# Reading an Acidic Edge: A Nanobody on a Bacterial Ligase

## The surface

Let's start with the ground the binder covers. It is a patch of strands, loops and a helix, rich in acidic side chains. Between the acids lie a few hydrophobic and aromatic residues, and several lysines sit close by. A binder here has to satisfy negative charge without pushing its own positive charges against those lysines.

The target is UDP-N-acetylmuramoyl-L-alanyl-D-glutamate-2,6-diaminopimelate ligase from the Parcubacteria group, an enzyme of bacterial cell-wall synthesis; the chain shown may be one domain of it. All structures here are modelled, and whether each change helps or hurts binding is a computed prediction that no experiment has checked.

Target sequence: MIKIVIVNNFQENRINQLIQRVFSKNFPTEILVTHINNLKNVILGNNNLYVIYNSDDDSINKIIKEIDCQKIDFGFNDEADFKVSDANITNDAINFKLNFKGNSVPIWLKNDSHTNNADEIYNFLSIICAGNLLGLNIIEISESLNG

The binder is a nanobody, numbered sequentially along the chain shown.

Starting nanobody: QVQLQESGGGLVQAGGSLRLSCAASERTISRYSVGWFRQGPGKEREFAAAIRRRNGSTYYADSVKGRFTISRDNDKNTVYLQMNSLKPDDTAVYYCAAAKKVPSLEIGEEDAWDYWGQGTQVTVSS

The two are predicted to dock like this:
Amino acid sequence: MIKIVIVNNFQENRINQLIQRVFSKNFPTEILVTHINNLKNVILGNNNLYVIYNSDDDSINKIIKEIDCQKIDFGFNDEADFKVSDANITNDAINFKLNFKGNSVPIWLKNDSHTNNADEIYNFLSIICAGNLLGLNIIEISESLNG
Amino acid sequence: QVQLQESGGGLVQAGGSLRLSCAASERTISRYSVGWFRQGPGKEREFAAAIRRRNGSTYYADSVKGRFTISRDNDKNTVYLQMNSLKPDDTAVYYCAAAKKVPSLEIGEEDAWDYWGQGTQVTVSS
């Protein structure tokens, strides 16, 4: 049963790869990624879904505010539930501080994606946010993301 | 240092409607996320509704969902709480609260909100 919907308009294939990497063993059917334009159809009739989205993306912000759903966001902006700061991206690694619920956790991840480096931070955030809502701690999620 | 002033409270019969307003000093409402909390007789203050600064997302307590609507009008420097289908259980002092940064996971926590109004009384008679 779907419990979490990740909204992403451009990186769905990469996010699906990361979902399989991190969640296939323990949460094989609980997480879906979808385009913002499909969100209403995906959540229809399910009152217990969390919708996870990038609140730095104004095209998503414009639509998501009109949709009645439980919303959790991530991004660099100062109101994000899962907020990134101190990001550094090299050919080998992506590192940043993740801030949520008053905690600040340093994150180090391999940079093995074909995507734009900024996109990959958001892809990782999608997975970290989803995993934390499912009860995984950040360290477990980060280790699974690496490999 | 924002100061908040609620208005629009009063006495209304069950099934009726009221609209509460929250205005910010020096026309600064657009710089804040704004929430409404309420405290009924003999009860602890509880979250009712909020609207976030960054993207305008709205949040509602289960007890008011479908009946209350929060909205923002930056031109009038005001946040509104439209309360429809009022019940006697909605009787409370309603407080407007503001903060520059409120994660949605903390939106129902009083400690997430920095500035508070004085409150306006809403009384719903049976």

In the starting model, the second binding loop (CDR2) does much of the work. Binder Arg52, Arg53 and Arg54 form salt bridges with target Asp73, Asp78 and Asp58, and all three also meet target Glu79. Binder Asn55 hydrogen-bonds to target Tyr53 and Asn61. From the first loop, Ser33 reaches Glu79. In the third loop (CDR3), Ser104 bonds to Asp81 and Leu105 rests on Ile72.

## Arg54Thr with Val102Leu

The first candidate makes one replacement in CDR2 and one in CDR3. Predicted binding is stronger, and both replacements carry forward. Arg54 gives up its salt bridge with target Asp58, but Thr54 still lies against Asn77 and Glu79, and its side chain now hydrogen-bonds to Glu79. At 102, the binder's backbone gains a hydrogen bond to the same glutamate. Perhaps this tighter hold on Glu79 outweighs the lost charge pair, but the two replacements cannot be credited separately.

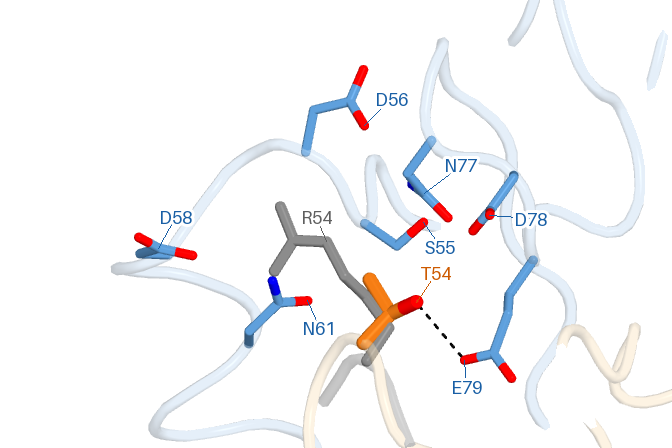
Arg54Thr, with the old side chain in gray, the new one in orange and target residues, including Asp58, Asn77 and Glu79, in blue. These views use one predicted model apiece and draw its polar contacts as dashes; the description keeps to bonds found in a majority of the models.

## Ser57Val

Now a single replacement, near the end of CDR2. The candidate ranks higher in predicted binding and becomes the running best. Ser57 had hydrogen-bonded to target Tyr53; Val57 drops that bond and lies against target Lys65 and Lys71 instead. A likely reason is that nonpolar valine suits the carbon chains of those lysines better than a small hydroxyl does.

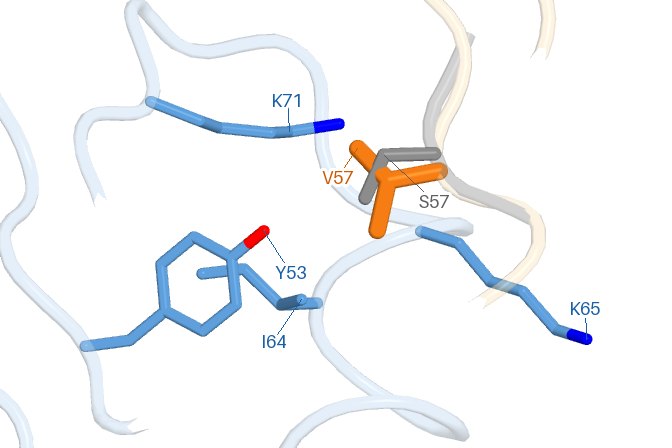
Ser57Val, shown with target Tyr53, Ile64, Lys65 and Lys71.

## Pro103Lys

We move to the middle of CDR3. Predicted affinity is essentially unchanged, so Pro103 stays in the running best. Proline only grazes target Glu79, Ala80 and Asp81, whereas the lysine side chain hydrogen-bonds to the backbone of Ala80. Binder Arg52 also picks up a salt bridge with Asp81. These look like gains, and the contacts do not explain why the prediction stays level.

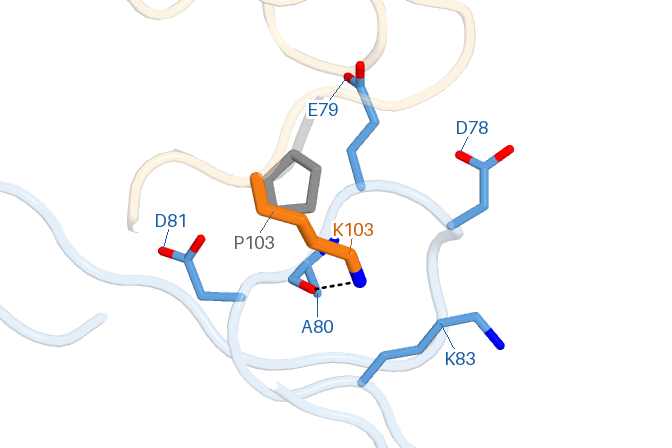
Pro103Lys, shown with target Asp78, Glu79, Ala80, Asp81 and Lys83.

## Leu105Tyr with Trp113Tyr

This candidate swaps a leucine at the interface and a tryptophan that has no steady contact with the target. Predicted binding is about level with the running best, which stands. Leu105 covers target Ile72, Asp81 and Phe100, and its backbone bonds to Asp81. Tyr105 keeps Asp81 and Phe100, adds Lys101, and its side chain hydrogen-bonds to the backbone of Lys101. Elsewhere, Arg52 gains a salt bridge with Asp81 while Ser104 loses a bond to the backbone of Lys71. Gains and losses may roughly cancel.

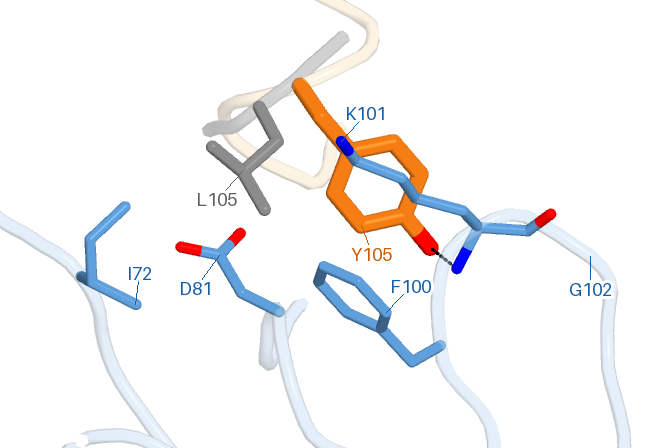
Leu105Tyr, shown with target Ile72, Asp81, Phe100, Lys101 and Gly102.

## Leu102Arg with Leu105Ala

Two CDR3 leucines are replaced together. Predicted affinity decreases sharply, and neither replacement is kept. Position 102 keeps its backbone bond to target Glu79 with arginine in place. Ala105 keeps the backbone bond to Asp81 but no longer covers Ile72, Asp81 or Phe100. Alanine is probably too small to fill that space, though the arginine may share the blame.

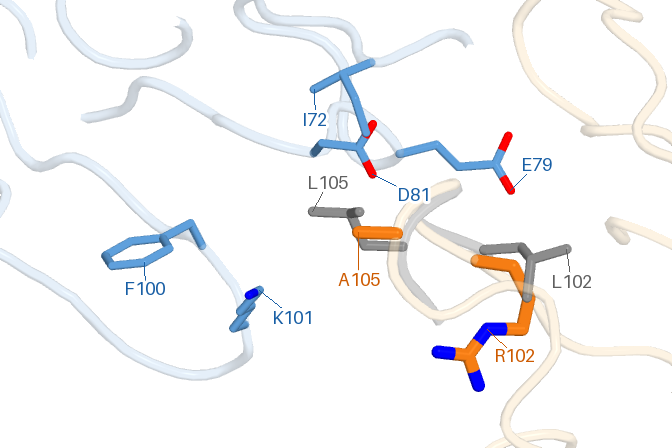
Leu102Arg and Leu105Ala, shown with target Ile72, Glu79, Asp81, Phe100 and Lys101.

## Arg52His with Leu102Phe

Here a CDR2 arginine and a CDR3 leucine change at once. The pair is predicted to diminish binding greatly, so the running best holds. Arg52 had salt bridges with target Asp73 and Glu79 and a side-chain bond to the Glu79 backbone. The model finds no reliable placement for the variant, so there are no new contacts to compare. Histidine is mostly uncharged at neutral pH, which would plausibly weaken its pull on the acids; the part played by Phe102 is unknown.

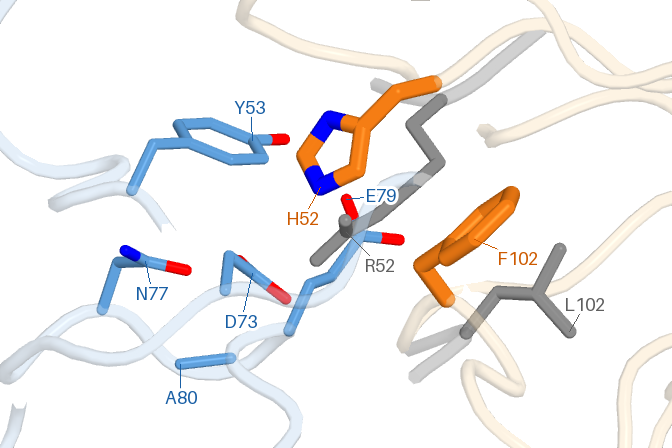
Arg52His and Leu102Phe laid onto the earlier design's pose, with target Tyr53, Asp73, Asn77, Glu79 and Ala80.

## Pro103Lys with Leu105Tyr

Two replacements we have already met now appear together, with Trp113 left alone. Predicted binding is stronger, and both join the running best. The Lys103 side chain bonds to the backbones of target Asp78 and Ala80 and lies along Glu79. Tyr105 covers Asp81, Phe100 and Lys101 and bonds to the Lys101 backbone. Arg52 now bridges both Asp73 and Asp81, while Ser104 gives up its bond to the Lys71 backbone. Lys103 makes more contacts here than it did beside Leu105, so the two may support each other.

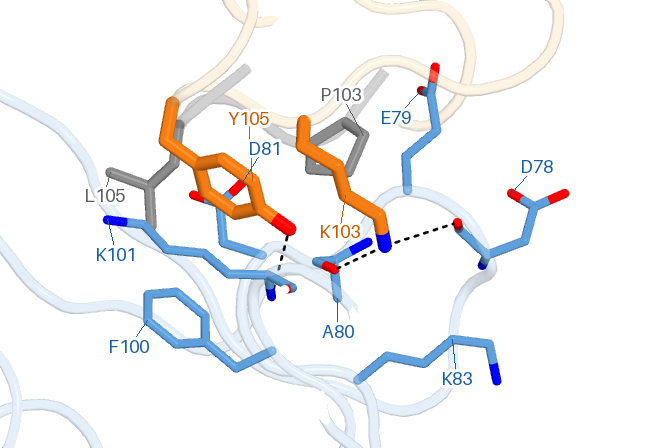
Pro103Lys and Leu105Tyr, shown with target Asp78 to Asp81, Lys83, Phe100 and Lys101.

## Ser104Lys

This single replacement sits between the two just adopted. The candidate ranks lower in predicted binding, and Ser104 is retained. Serine holds target Asp81 twice, through its backbone and through its side chain. Lysine keeps only the backbone bond. Its positive charge might have been expected to suit an aspartate, yet no salt bridge appears; the lost side-chain bond is the likelier explanation.

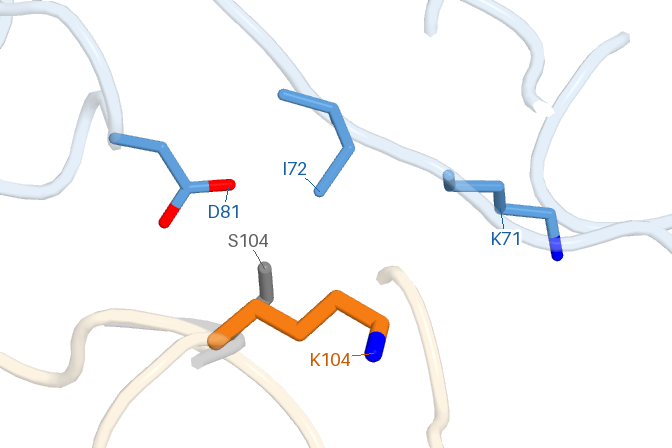
Ser104Lys, shown with target Lys71, Ile72 and Asp81.

## Thr54Ile with Tyr59Gln

Back in CDR2, two positions change together. Predicted affinity drops by a wide margin, and the running best is unchanged. The Thr54 side chain hydrogen-bonds to target Glu79, and isoleucine, having no polar group, cannot do the same. Tyr59 makes only light contact with Tyr53 and Lys71. With no dependable pose for the variant, the loss at 54 is a reasonable suspect, not a proven cause.

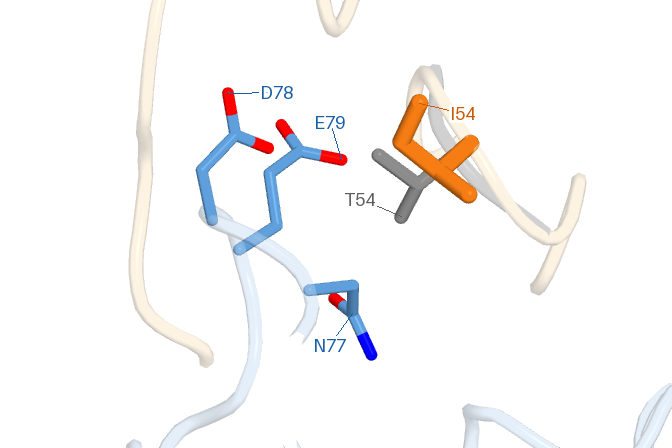
Thr54Ile laid onto the earlier design's pose, with target Asn77, Asp78 and Glu79.

## Val57Thr with Tyr105Leu

One replacement falls in CDR2, and the other restores the original leucine in CDR3. Predicted binding is much weaker, so Val57 and Tyr105 remain. Thr57 still lies against target Lys65 and Lys71. Leu105 recovers Ile72 but loses the bond to the Lys101 backbone. Arg52 loses its bridge to Asp81, binder Lys65 its bridge to Asp68, and Lys103 its bond to the Asp78 backbone. Several polar links vanish together, which may explain the fall, but neither replacement can be singled out.

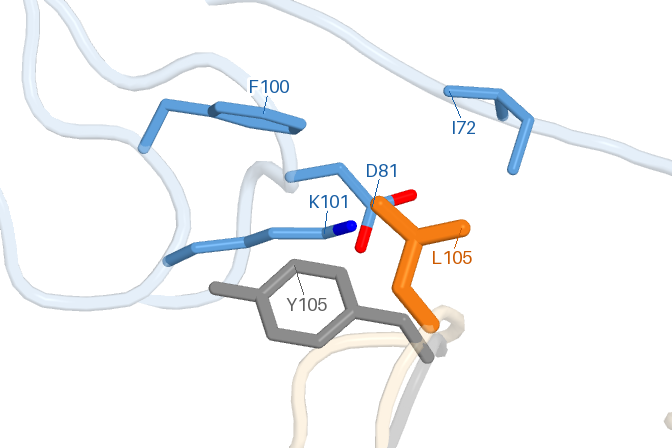
Tyr105Leu, shown with target Ile72, Asp81, Phe100 and Lys101.

## Leu102Phe with Tyr105Leu

The same return to leucine at 105 now comes with phenylalanine at 102. The candidate ranks far lower in predicted binding and is set aside. Phe102 keeps the backbone bond to target Glu79. Leu105 touches Ile72, Asp81, Phe82 and Lys101, but loses Phe100 and the bond to the Lys101 backbone. That loss may contribute; the effect of Phe102 cannot be separated from it.

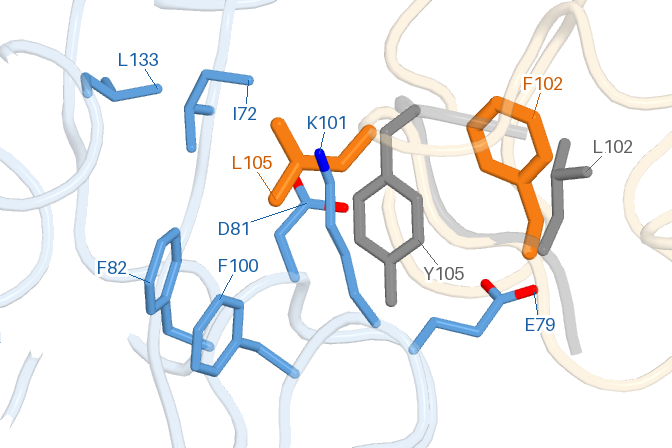
Leu102Phe and Tyr105Leu, shown with target Ile72, Glu79, Asp81, Phe82, Phe100, Lys101 and Leu133.

## Arg53Lys with Gly56Ala

Two modest-looking CDR2 replacements come next. Together they are predicted to diminish binding severely, and the running best keeps Arg53 and Gly56. Arg53 pairs with target Asp78, and its backbone bonds to Glu79; Gly56 only brushes Lys65. Lysine preserves the positive charge, so loss of charge cannot be the reason. The variant has no trustworthy pose, and the contacts leave the result unexplained.

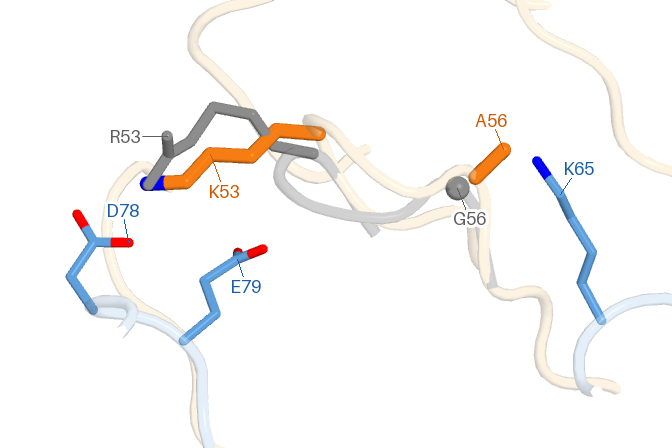
Arg53Lys and Gly56Ala laid onto the earlier design's pose, with target Lys65, Asp78 and Glu79.

## Arg52Tyr

This time position 52 changes alone. Predicted affinity falls steeply, and Arg52 stays. The arginine bridges target Asp73 and Asp81, and its side chain also bonds to the Glu79 backbone. Tyrosine carries no positive charge to answer those acids, which probably matters here, though the model cannot place the variant with confidence.

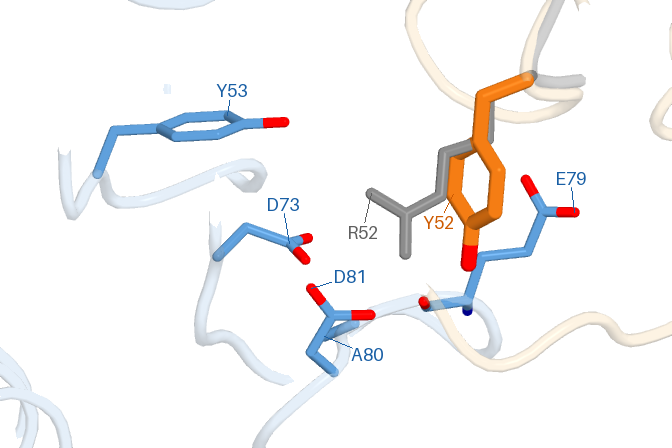
Arg52Tyr laid onto the earlier design's pose, with target Tyr53, Asp73, Glu79, Ala80 and Asp81.

## Tyr105Lys

Position 105 is also tested alone, with a charged side chain. Predicted binding is far weaker, and tyrosine is kept. Tyr105 lies over target Asp81, Phe100 and Lys101 and bonds to the Lys101 backbone. Lysine lacks the aromatic ring and would bring positive charge near Lys101, a plausible reason for the drop. No confident model of the variant exists to test that idea.

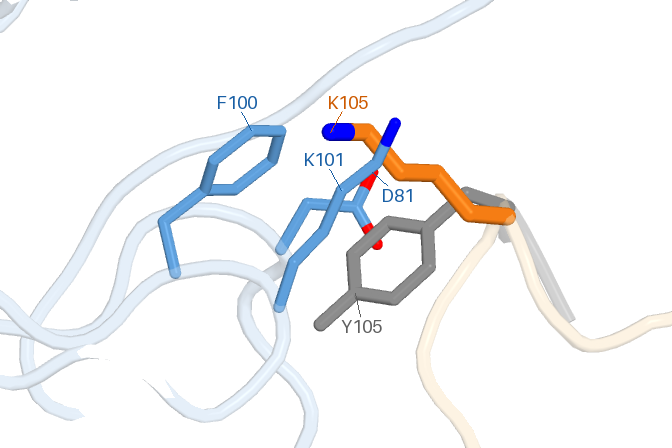
Tyr105Lys laid onto the earlier design's pose, with target Asp81, Phe100 and Lys101.

## Asn55Trp

The last candidate puts a large aromatic residue in CDR2. It ranks far below the running best in predicted binding, and Asn55 stays. Asparagine hydrogen-bonds to target Tyr53 and Asn61 and sits against Asn61. Tryptophan is much larger and cannot replace asparagine's amide, so poor fit and lost polar contact are both likely, though no reliable pose shows what happens.

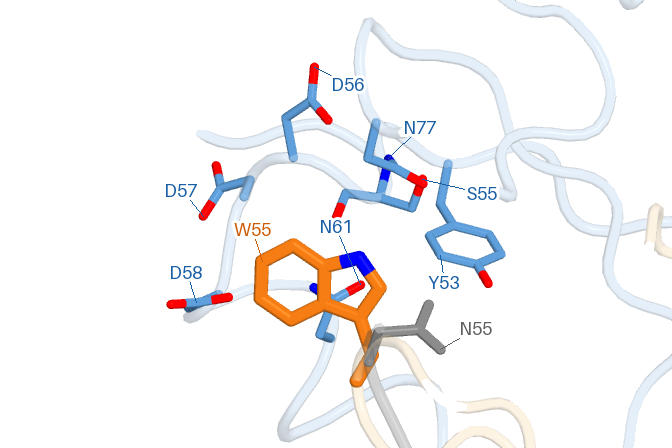
Asn55Trp laid onto the earlier design's pose, with target Tyr53, Ser55, Asp56 to Asp58, Asn61 and Asn77.

## The final design

The overall best is the candidate that joined Lys103 to Tyr105, on top of Thr54, Leu102 and Val57. Its predicted binding is far stronger than the starting nanobody's.

Final nanobody: QVQLQESGGGLVQAGGSLRLSCAASERTISRYSVGWFRQGPGKEREFAAAIRRTNGVTYYADSVKGRFTISRDNDKNTVYLQMNSLKPDDTAVYYCAAAKKLKSYEIGEEDAWDYWGQGTQVTVSS

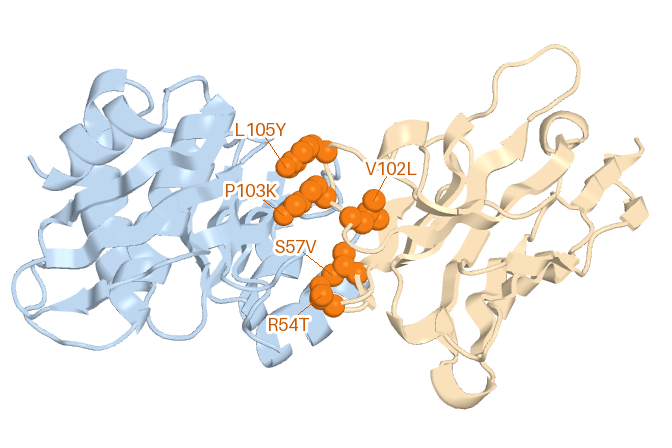
The whole final complex, target in pale blue and binder in pale orange, with side chains that differ from the start as orange spheres.

## What this target wants

The predictions favor a binder that meets the acidic edge with well-placed polar and positive groups. Position 52 wants arginine, facing Asp73 and Asp81: tyrosine alone fares far worse, and so does histidine in a pair. Arginine is also the safer choice at 53, although lysine was tried only alongside a change at 56.

Position 54 suits a small polar side chain that can bond to Glu79, and 55 wants asparagine, not a bulky aromatic. Valine does well at 57. Serine at 104 holds Asp81 better than lysine does.

At 105, the predictions favor tyrosine with Lys103 beside it. Leucine can serve there too, but lysine should be avoided, and alanine looks too small. At 102, leucine is the choice to keep; arginine and phenylalanine appeared only in losing pairs, so the case against them is suggestive. The broader lesson is that positive charge pays only where it meets an acid: it helps at 52, yet fails at 104 and 105.